Mutating an antibody against a YlxR domain-containing protein

The target is a YlxR domain-containing protein from Bacillota: MKKKTPPMRICVGCGELCNKKEMLRIVASPEGTIAIDRTGKAAGRGAYIEPKAECFETAYKAKRLERSLKRAVSADIYENLKAELGLNEAE

The starting antibody Fv, with its heavy and light chains each numbered sequentially: VH: QVQLQQSGAELMNPGASVKISCKSTGYSFADGYIEWVKQRPGHGLEWMGEIDTEEGNSNHNEKFKGKAIFTADASSNTAYMELSSLTSEDSAVYYCAREGNPKLGGFDYWGQGTLVTVSA VL: DVLMTQTPLSLPVSLGDQASISCRSSQTLDFGDDDSGLEWYLQKPGQSPKLLIYKASNRLSGVPDRVSGSGSGTDFTLKISRVEAEDLGVYYCFQDLVLPVTFGGGTKLEIK

The two are predicted to dock like this:
């Protein structure tokens, strides 16, 4: 039996092709709700990001989630995602 | 070489359902989306929706919600679209296409099209 | 939904002419540094569409130099510097920035 190549996706932070299972999926639901999808099965278009502060900051500044999800993503949504990922910096 | 091979033409009665297949070769089927596009004579191209072939998640153009259902079978590298409650408005050529790498953009490979004709 | 408006709807030419096709979107397709969510397709009679131009101005491999795309924001242009027979067909612009992704109405490039 041949070994399967793991599914790969572009990390929206660094732009590199990464193993999908090593990244977090952010989903834009059909209704326009944007959230982290830890199941991988939520309906909607997904974007993938390595759970690293540098990748998140790059995606935020360059609006990489919007491009990948093909929807508007507000600054509030980015801040909520940062908090949910545990990437908040000390004050 | 990437190829998308669609099932053959269908002649259907009104009210019936039809299932169109799109078999992919030459690339990793599980790595992205298969797109579905409708073309009626004189009406150009219209995006119907897409399916993530690994996760099974679909996105629809709202116009086609309830008309089209997208599925995928990774073991056979085949995506499917089922059209239900067929009317004359469903007579068209239907294409599957691959969403390209984001760095290259667009729908880079297309199936040959499947003609669906709904008789009176 | 983003409306994509192409002009002209029909463009009769003689071989060797320059052809110019316009596409206008109802909202900006610019994105990030050098990204534009605009593509161009050619559909020849009896064939499926073929991608020619991605990100407004980048030719896909195998597309001849005489075919070029330009523009930004809401205004985009496809030009063919010397029309040849293989260039005939229907050209579609397409935006892939916002769902639902949408095509322009098409421009038929045909012989006078």
């Amino acid at each position: 039996m041949k070994k399967k190549t793991p599914p790969m996706r572009i990390c929206v932070g660094c732009g590199e092709l990464c193993n999908k299972k090593e990244m977090l999926r952010i989903v834009a639901s059909p209704e326009g709700t944007i959230a982290i999808d830890r199941t991988g099965k939520a309906a909607g278009r997904g974007a993938y990001i390595e759970p690293k502060a540098e990748c998140f900051e790059t995606a935020y500044k360059a609006k990489r989630l919007e491009r990948s999800l093909k929807r508007a993503v507000s600054a509030d949504i980015y801040e909520n995602l940062k908090a949910e990922l545990g990437l908040n910096e000390a004050e | 070489q990437v190829q998308l091979q669609q099932s053959g033409a269908e002649l259907m009665n009104p009210g019936a359902s039809v299932k169109i297949s799109c078999k992919s070769t030459g690339y990793s089927f599980a790595d992205g989306y298969i797109e579905w596009v409708k073309q009626r004579p004189g009406h150009g191209l219209e995006w119907m929706g897409e399916i993530d072939t690994e996760e099974g998640n679909s996105n629809h153009n709202e116009k086609f919600k309830g008309k089209a259902i997208f599925t995928a079978d990774a073991s056979s590298n085949t995506a499917y679209m089922e059209l239900s409650s067929l009317t004359s408005e469903d007579s068209a050529v239907y294409y599957c296409a691959r969403e390209g790498n984001p760095k290259l953009g667009g729908f880079d490979y297309w199936g040959q099209g499947t003609l669906v004709t709904v008789s009176a | 939904d983003v409306l994509m408006t192409q002009t002209p709807l029909s463009l009769p030419v003689s071989l060797g002419d320059q052809a110019s096709i316009s596409c206008r979107s109802s909202q900006t397709l610019d994105f990030g540094d050098d990204d534009s969510g605009l593509e161009w397709y050619l559909q020849k009679p009896g064939q499926s569409p073929k991608l020619l131009i991605y990100k407004a101005s980048n030719r896909l491999s195998g597309v001849p130099d005489r075919v070029s795309g330009s523009g930004s924001g809401t205004d985009f242009t496809l030009k063919i510097s010397r029309v040849e027979a293989e260039d005939l067909g229907v050209y579609y612009c397409f935006q892939d920035l916002v769902l639902p992704v949408t095509f322009g109405g098409g421009t038929k490039l045909e012989i006078k």

Every structure and binding outcome here is a computed prediction, and none has been measured.

1. Heavy E54 rests against the target's P7 and forms a salt bridge with its K20, while heavy E99 pairs with its R45 and K70. What happens with heavy E54Q and E99D? The mutant ranks worse than the starting design. Heavy Q54 turns to hydrogen-bond with target R9, and the shorter heavy D99 keeps its charged partners. Removing one acid and shortening another might each matter, but their effects cannot be separated here.

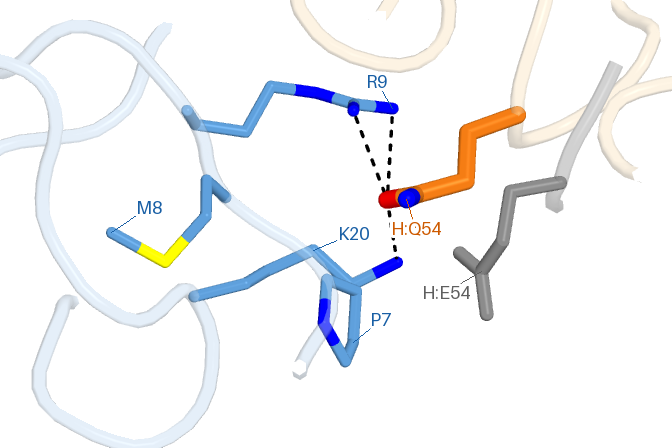
Heavy E54Q near target P7, M8, R9 and K20, with the old side chain gray, the new one orange and the target's residues blue. These views use one predicted model apiece and draw its polar contacts as dashes; the text goes by what most predictions agree on, which may be fewer bonds.

2. Heavy G32 only grazes target R9, whereas heavy E55 forms salt bridges with target K20 and R25 and a hydrogen bond with Y48. How do heavy G32P and E55D fare? Predicted binding is essentially unchanged, so the starting design stays. The proline lies against R9, but the aspartate retains only the bridge to K20. The gain and the losses may offset each other.

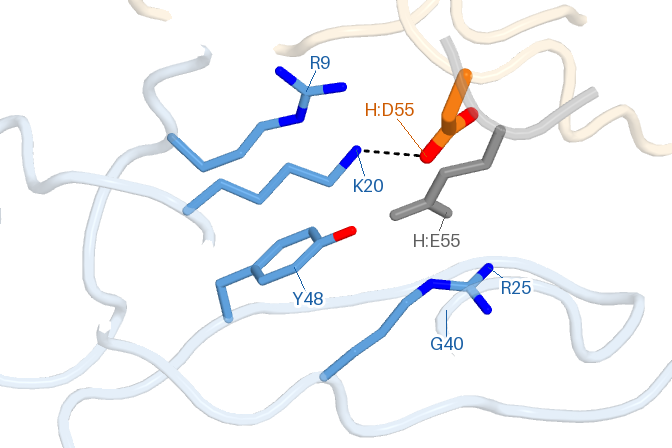
Heavy E55D with target R9, K20, R25 and Y48.

3. Suppose heavy E55D comes instead with light F31L, replacing a ring that lies against K63, E66 and R67 in a target helix? This mutant is predicted to bind more tightly and becomes the best design so far. The leucine still covers K63 and R67, and heavy D52 joins D55 in pairing with target K20. Since E55D brings no gain in the previous mutant, the leucine is the likelier contributor, perhaps fitting more easily among these long side chains.

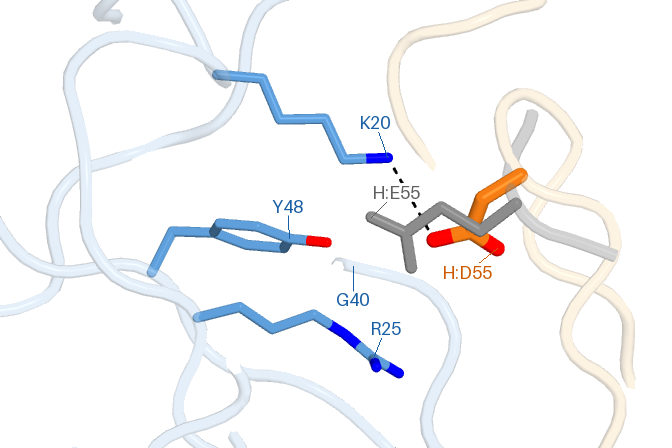
Heavy E55D with target K20, R25 and Y48.

4. What if light L31F puts the ring back against target K63 and R67, while heavy G32R adds an arginine where glycine skims target R9? Predicted binding is reduced. The phenylalanine packs only against R67, and the arginine makes little contact with target R9 and I10. This fits a preference for leucine at light 31, although a positive charge near R9 could also be responsible.

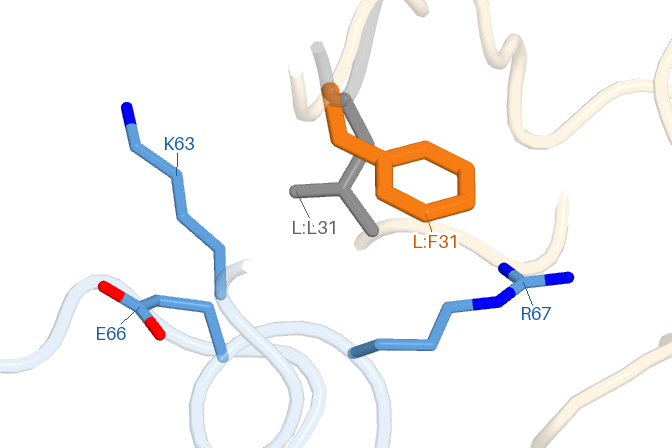
Light L31F with target K63, E66 and R67.

5. Heavy P102, in CDR-H3, sits against target I10, and light G32, in CDR-L1, has no lasting contact. What comes of heavy P102L and light G32T? The mutant is expected to be a stronger binder, and both mutations are kept. The leucine reaches beyond I10 to target V12, R67 and S68, while the threonine settles against target A62 and K63. Burying more surface probably helps, though neither mutation can claim the gain alone.

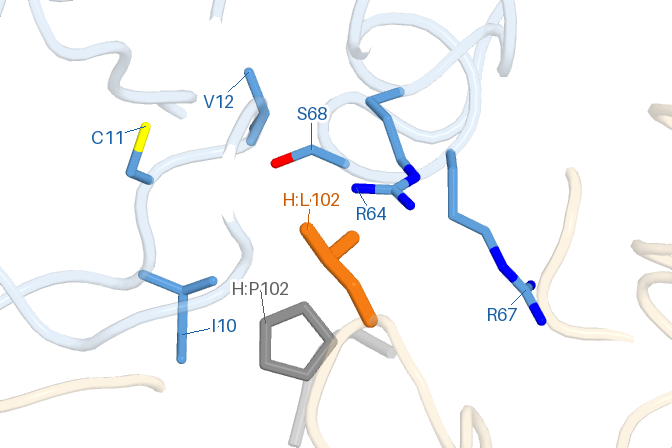
Heavy P102L with target I10, V12, R67 and S68.

6. Heavy E54 still contacts target P7 and K20, and light S36 makes a backbone hydrogen bond to target R67. Do heavy E54Q and light S36T change anything? The mutant ranks about level with the best design so far and is not kept. The glutamine again bonds to target R9. The threonine loses the bond to R67, but light D96 gains one, which may compensate.

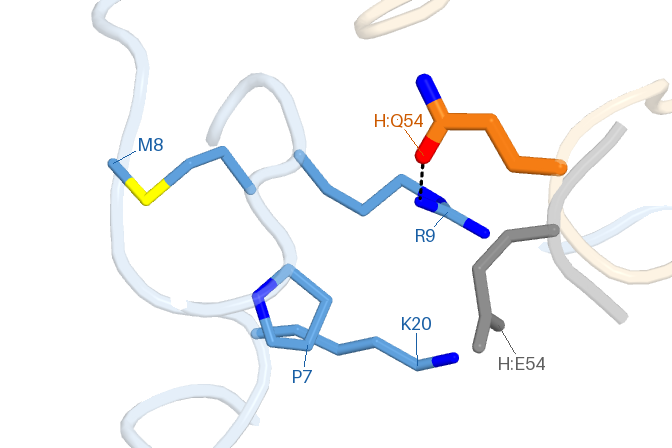
Heavy E54Q with target P7, M8, R9 and K20.

7. Heavy D31 lies against target M8 and hydrogen-bonds to its backbone, while heavy S28 has no regular partner. What of heavy S28T and D31L, with E54Q again replacing the acid beside target P7 and K20? Predicted binding is improved, and all three mutations carry forward. Heavy L31 nestles against target M8 and L17. Heavy Q54 now hydrogen-bonds to the M8 backbone and K20, heavy D55 switches from K20 to target R9, and heavy T28 stays clear. Plausibly the leucine suits this hydrophobic patch while the glutamine satisfies the backbone that the aspartate leaves.

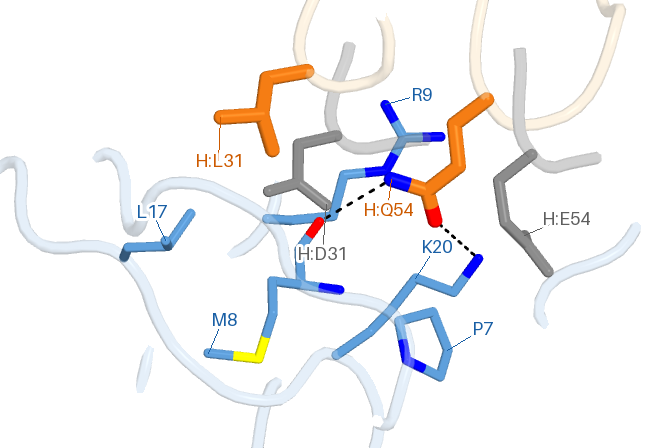
Heavy E54Q and D31L with target P7, M8, R9, L17 and K20.

8. Heavy L31 covers target M8 and L17, light T32 meets target A62 and K63, and light K55 sits near the like-charged target R67. Where do heavy L31R, light T32A and light K55D lead? The mutant is predicted to bind far more weakly. Light D55 does form a salt bridge with R67, but heavy R31 leaves the hydrophobic patch and light A32 touches only A62. The lost packing seems to outweigh the better charge match.

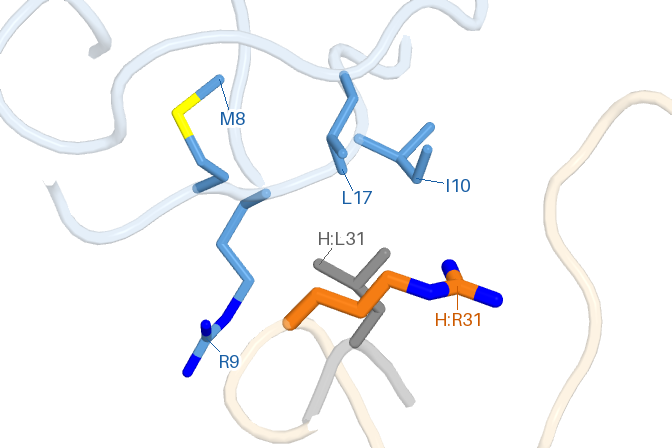
Heavy L31R with target M8, R9, I10 and L17.

9. Light G37 brushes target R67, and light V98 brushes target K70. Do light G37A and V98Q make a difference? Predicted binding is about the same, and neither is kept. The new side chains are just as peripheral, which probably explains the result. A salt bridge between light E39 and R67 disappears at no evident cost.

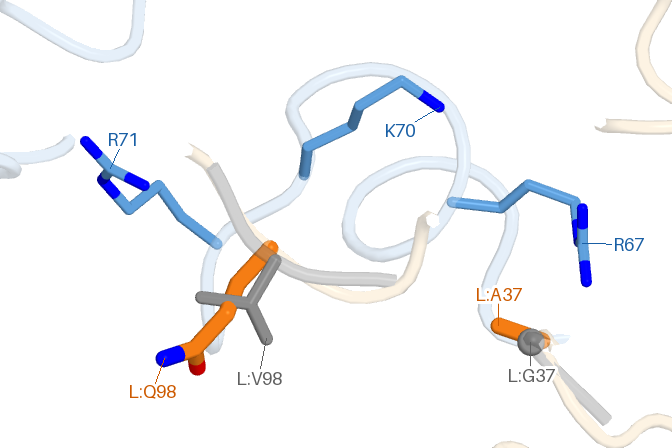
Light V98Q and G37A with target R67, K70 and R71.

10. Heavy N59 skims target G44 and R45, heavy L104 has no stable contact, and light L31 lies along target K63, E66 and R67. How does a mutant with heavy N59G, heavy L104R and light L31D compare? It ranks much worse. The aspartate forms a salt bridge with R67 but gives up the leucine's packing, and neither heavy residue engages the target. Light 31 may need nonpolar bulk more than charge, though the heavy mutations could also unsettle their loops.

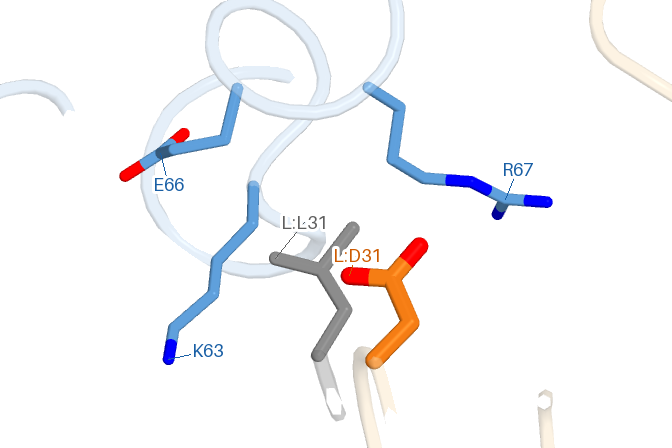
Light L31D with target K63, E66 and R67.

11. In CDR-L3, light L97 lightly touches target E66, K70 and R71, and light V98 does the same at K70. What follows from light L97H and V98Q? Predicted binding holds roughly steady, and the best design so far stands. The histidine grazes K70 and R71, and the glutamine grazes K70. These positions seem too loosely engaged for the swaps to matter.

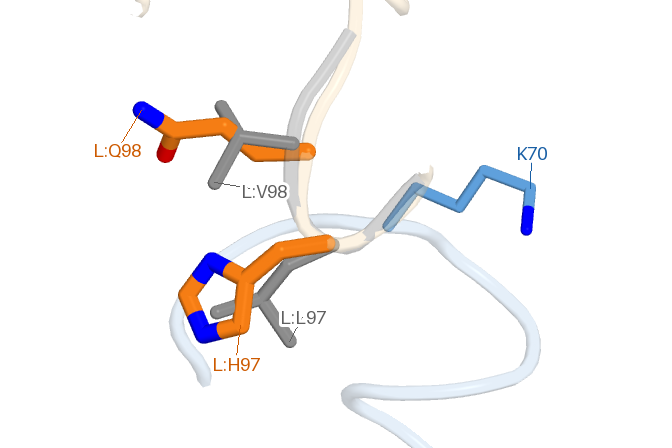
Light L97H and V98Q with target K70.

12. And what of heavy N59Y with light L97V, replacing residues that just reach target G44 and R45 on one hand and E66, K70 and R71 on the other? This mutant is expected to be a weaker binder. The tyrosine finds target P30 and hydrogen-bonds to R71, and the valine remains marginal. Light L31, however, no longer packs against target K63 and E66, so the new contacts may come at the expense of the fit along that helix.

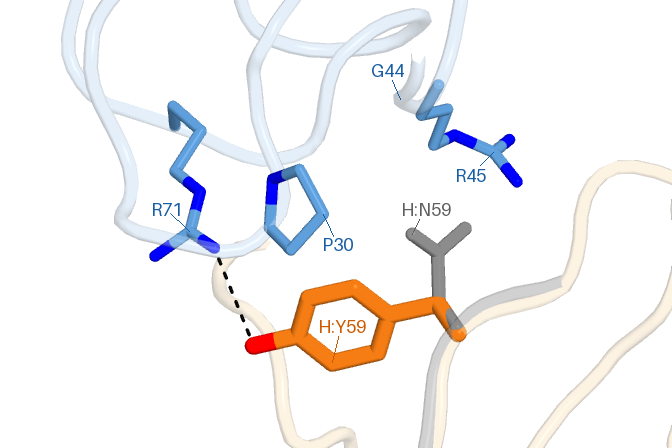
Heavy N59Y with target P30, G44, R45 and R71.

13. Heavy A30 now has no lasting contact, and light V98 only skirts target K70. How about heavy A30T with light V98Q? The ranking hardly moves, and neither is adopted. The threonine just reaches target R9 and the glutamine stays at the edge of K70, apparently too little contact to count.

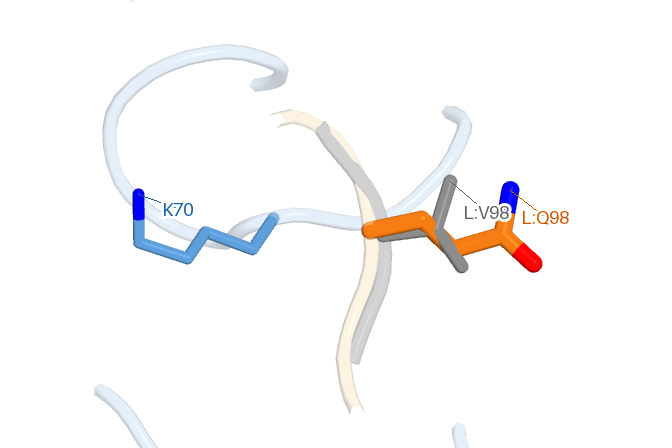
Light V98Q with target K70.

14. Heavy G32 now stands clear of the target, and light G37 is at the fringe of target R67. What do heavy G32H and light G37A do? Predicted binding is effectively unchanged, so both glycines remain. Neither new side chain gains a real contact. Light E39 and D96 lose their salt bridges to R67, and the contacts do not explain why this costs so little.

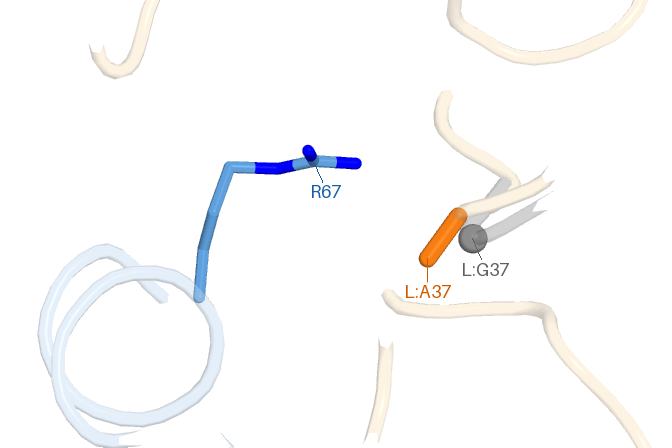
Light G37A with target R67.

15. Heavy Y33 lies against target R45, and heavy D52 forms a salt bridge with target R9. What is the effect of heavy Y33S and D52E? Predicted binding is sharply reduced. The serine loses contact, and the longer acid pairs with target R25 instead and bonds to the backbone of G46. Heavy Q54 also loses its hydrogen bonds to target M8 and K20. Keeping the negative charge is not enough in this mutant; the missing ring, the altered reach or both are probably to blame.

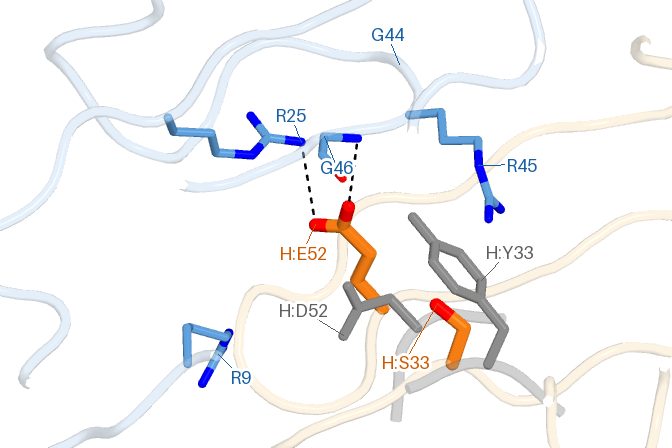
Heavy D52E and Y33S with target R9, R25, R45 and G46.

16. Heavy G100 makes no consistent contact, and light L97 borders target E66, K70 and R71. What happens with heavy G100A and light L97H? The mutant ranks about the same and is set aside. The alanine stays off the target and the histidine again only brushes K70 and R71, so there seems little to gain or lose.

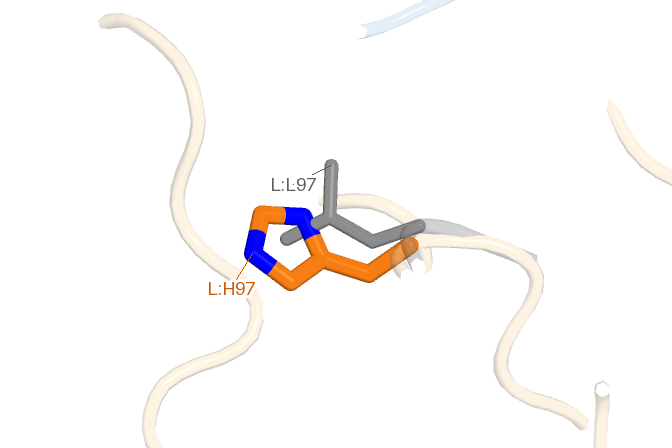
Light L97H, with no target residue close enough to be drawn.

17. What if heavy L31Y and D52Y place tyrosines where leucine covers target M8 and L17 and aspartate pairs with target R9? The mutant is expected to be a much weaker binder. Heavy Y31 loses touch with the target, while heavy Y52 packs against R9 and hydrogen-bonds to it without the salt bridge. Heavy Q54 loses its hold on target M8, R9 and K20. The rings may be too bulky for this closely fitted region.

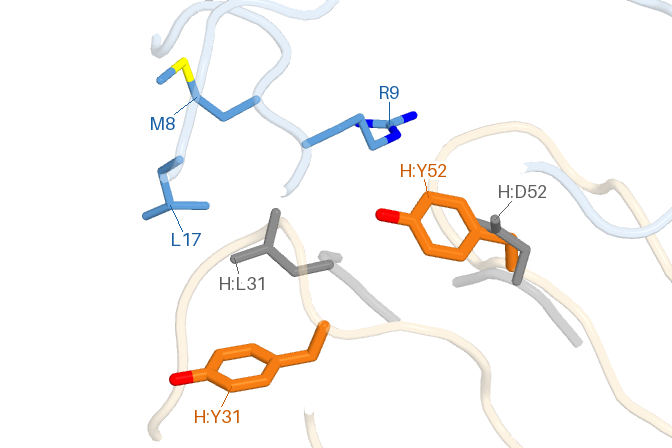
Heavy D52Y and L31Y with target M8, R9 and L17.

18. Light S36 makes its backbone hydrogen bond to target R67, and light L97 sits at the margin of target E66, K70 and R71. How do light S36E and L97E fare? The mutant ranks far worse. Neither glutamate finds a salt bridge, light E36 loses contact, and light T32 slips off target A62. Light S36T loses the same hydrogen bond without a net penalty, so a likelier cause is unpaired negative charge in already acidic loops.

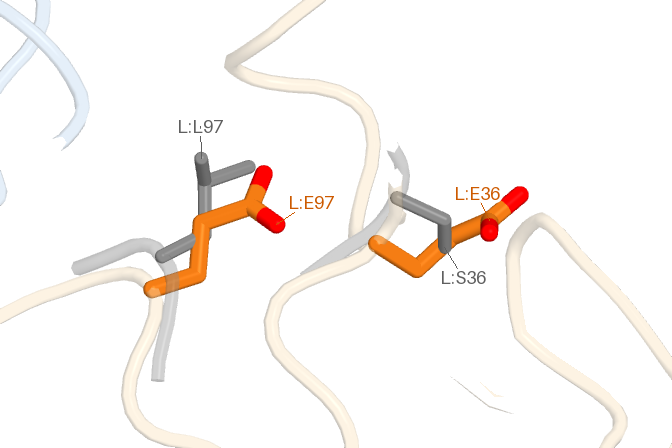
Light L97E and S36E, with no target residue close enough to be drawn.

The best design overall is mutant 7, which has a confidently modelled interface and ranks far better than the start. It carries heavy S28T, D31L, E54Q, E55D and P102L, and light F31L and G32T: VH: QVQLQQSGAELMNPGASVKISCKSTGYTFALGYIEWVKQRPGHGLEWMGEIDTQDGNSNHNEKFKGKAIFTADASSNTAYMELSSLTSEDSAVYYCAREGNLKLGGFDYWGQGTLVTVSA VL: DVLMTQTPLSLPVSLGDQASISCRSSQTLDLTDDDSGLEWYLQKPGQSPKLLIYKASNRLSGVPDRVSGSGSGTDFTLKISRVEAEDLGVYYCFQDLVLPVTFGGGTKLEIK

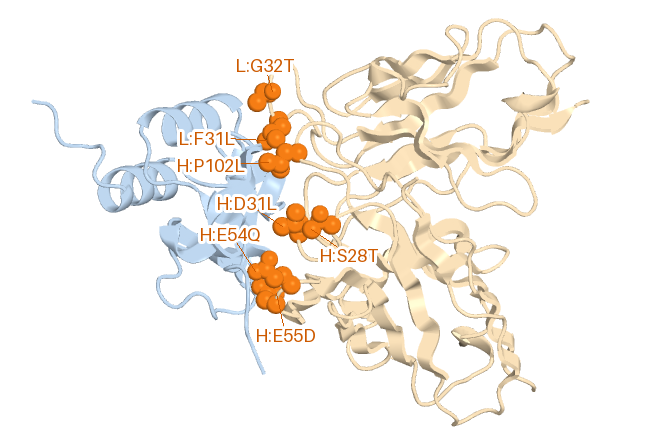
The whole final complex, with the target pale blue, the binder pale orange and the side chains that differ from the start as orange spheres.

What does this target want from a binder? The predictions favor well-placed acids facing its basic surface: heavy D52 and D55 at target R9, heavy E50 and E99 at target R45, light D35 at target R67, and light D96 at target R67 and K70. Heavy Q54 suits the M8 backbone and K20 as a neutral hydrogen-bonding partner, in the company of heavy L31.

The gains come with close packing around these charges, although no mutation is tested alone. The predictions favor leucine at heavy 31 against target M8 and L17, at heavy 102 against target V12, R67 and S68, and at light 31 against target K63, E66 and R67. Light T32 covers target A62 and K63, while heavy Y33 and light L99 lie against target R45. The changes tried at heavy 30 and 100 and light 37 and 98 make little difference.

The predictions argue against trading packing for a salt bridge, putting arginine or tyrosine at heavy 31, replacing heavy D52 or shrinking heavy Y33, and adding acids that have no partner within reach.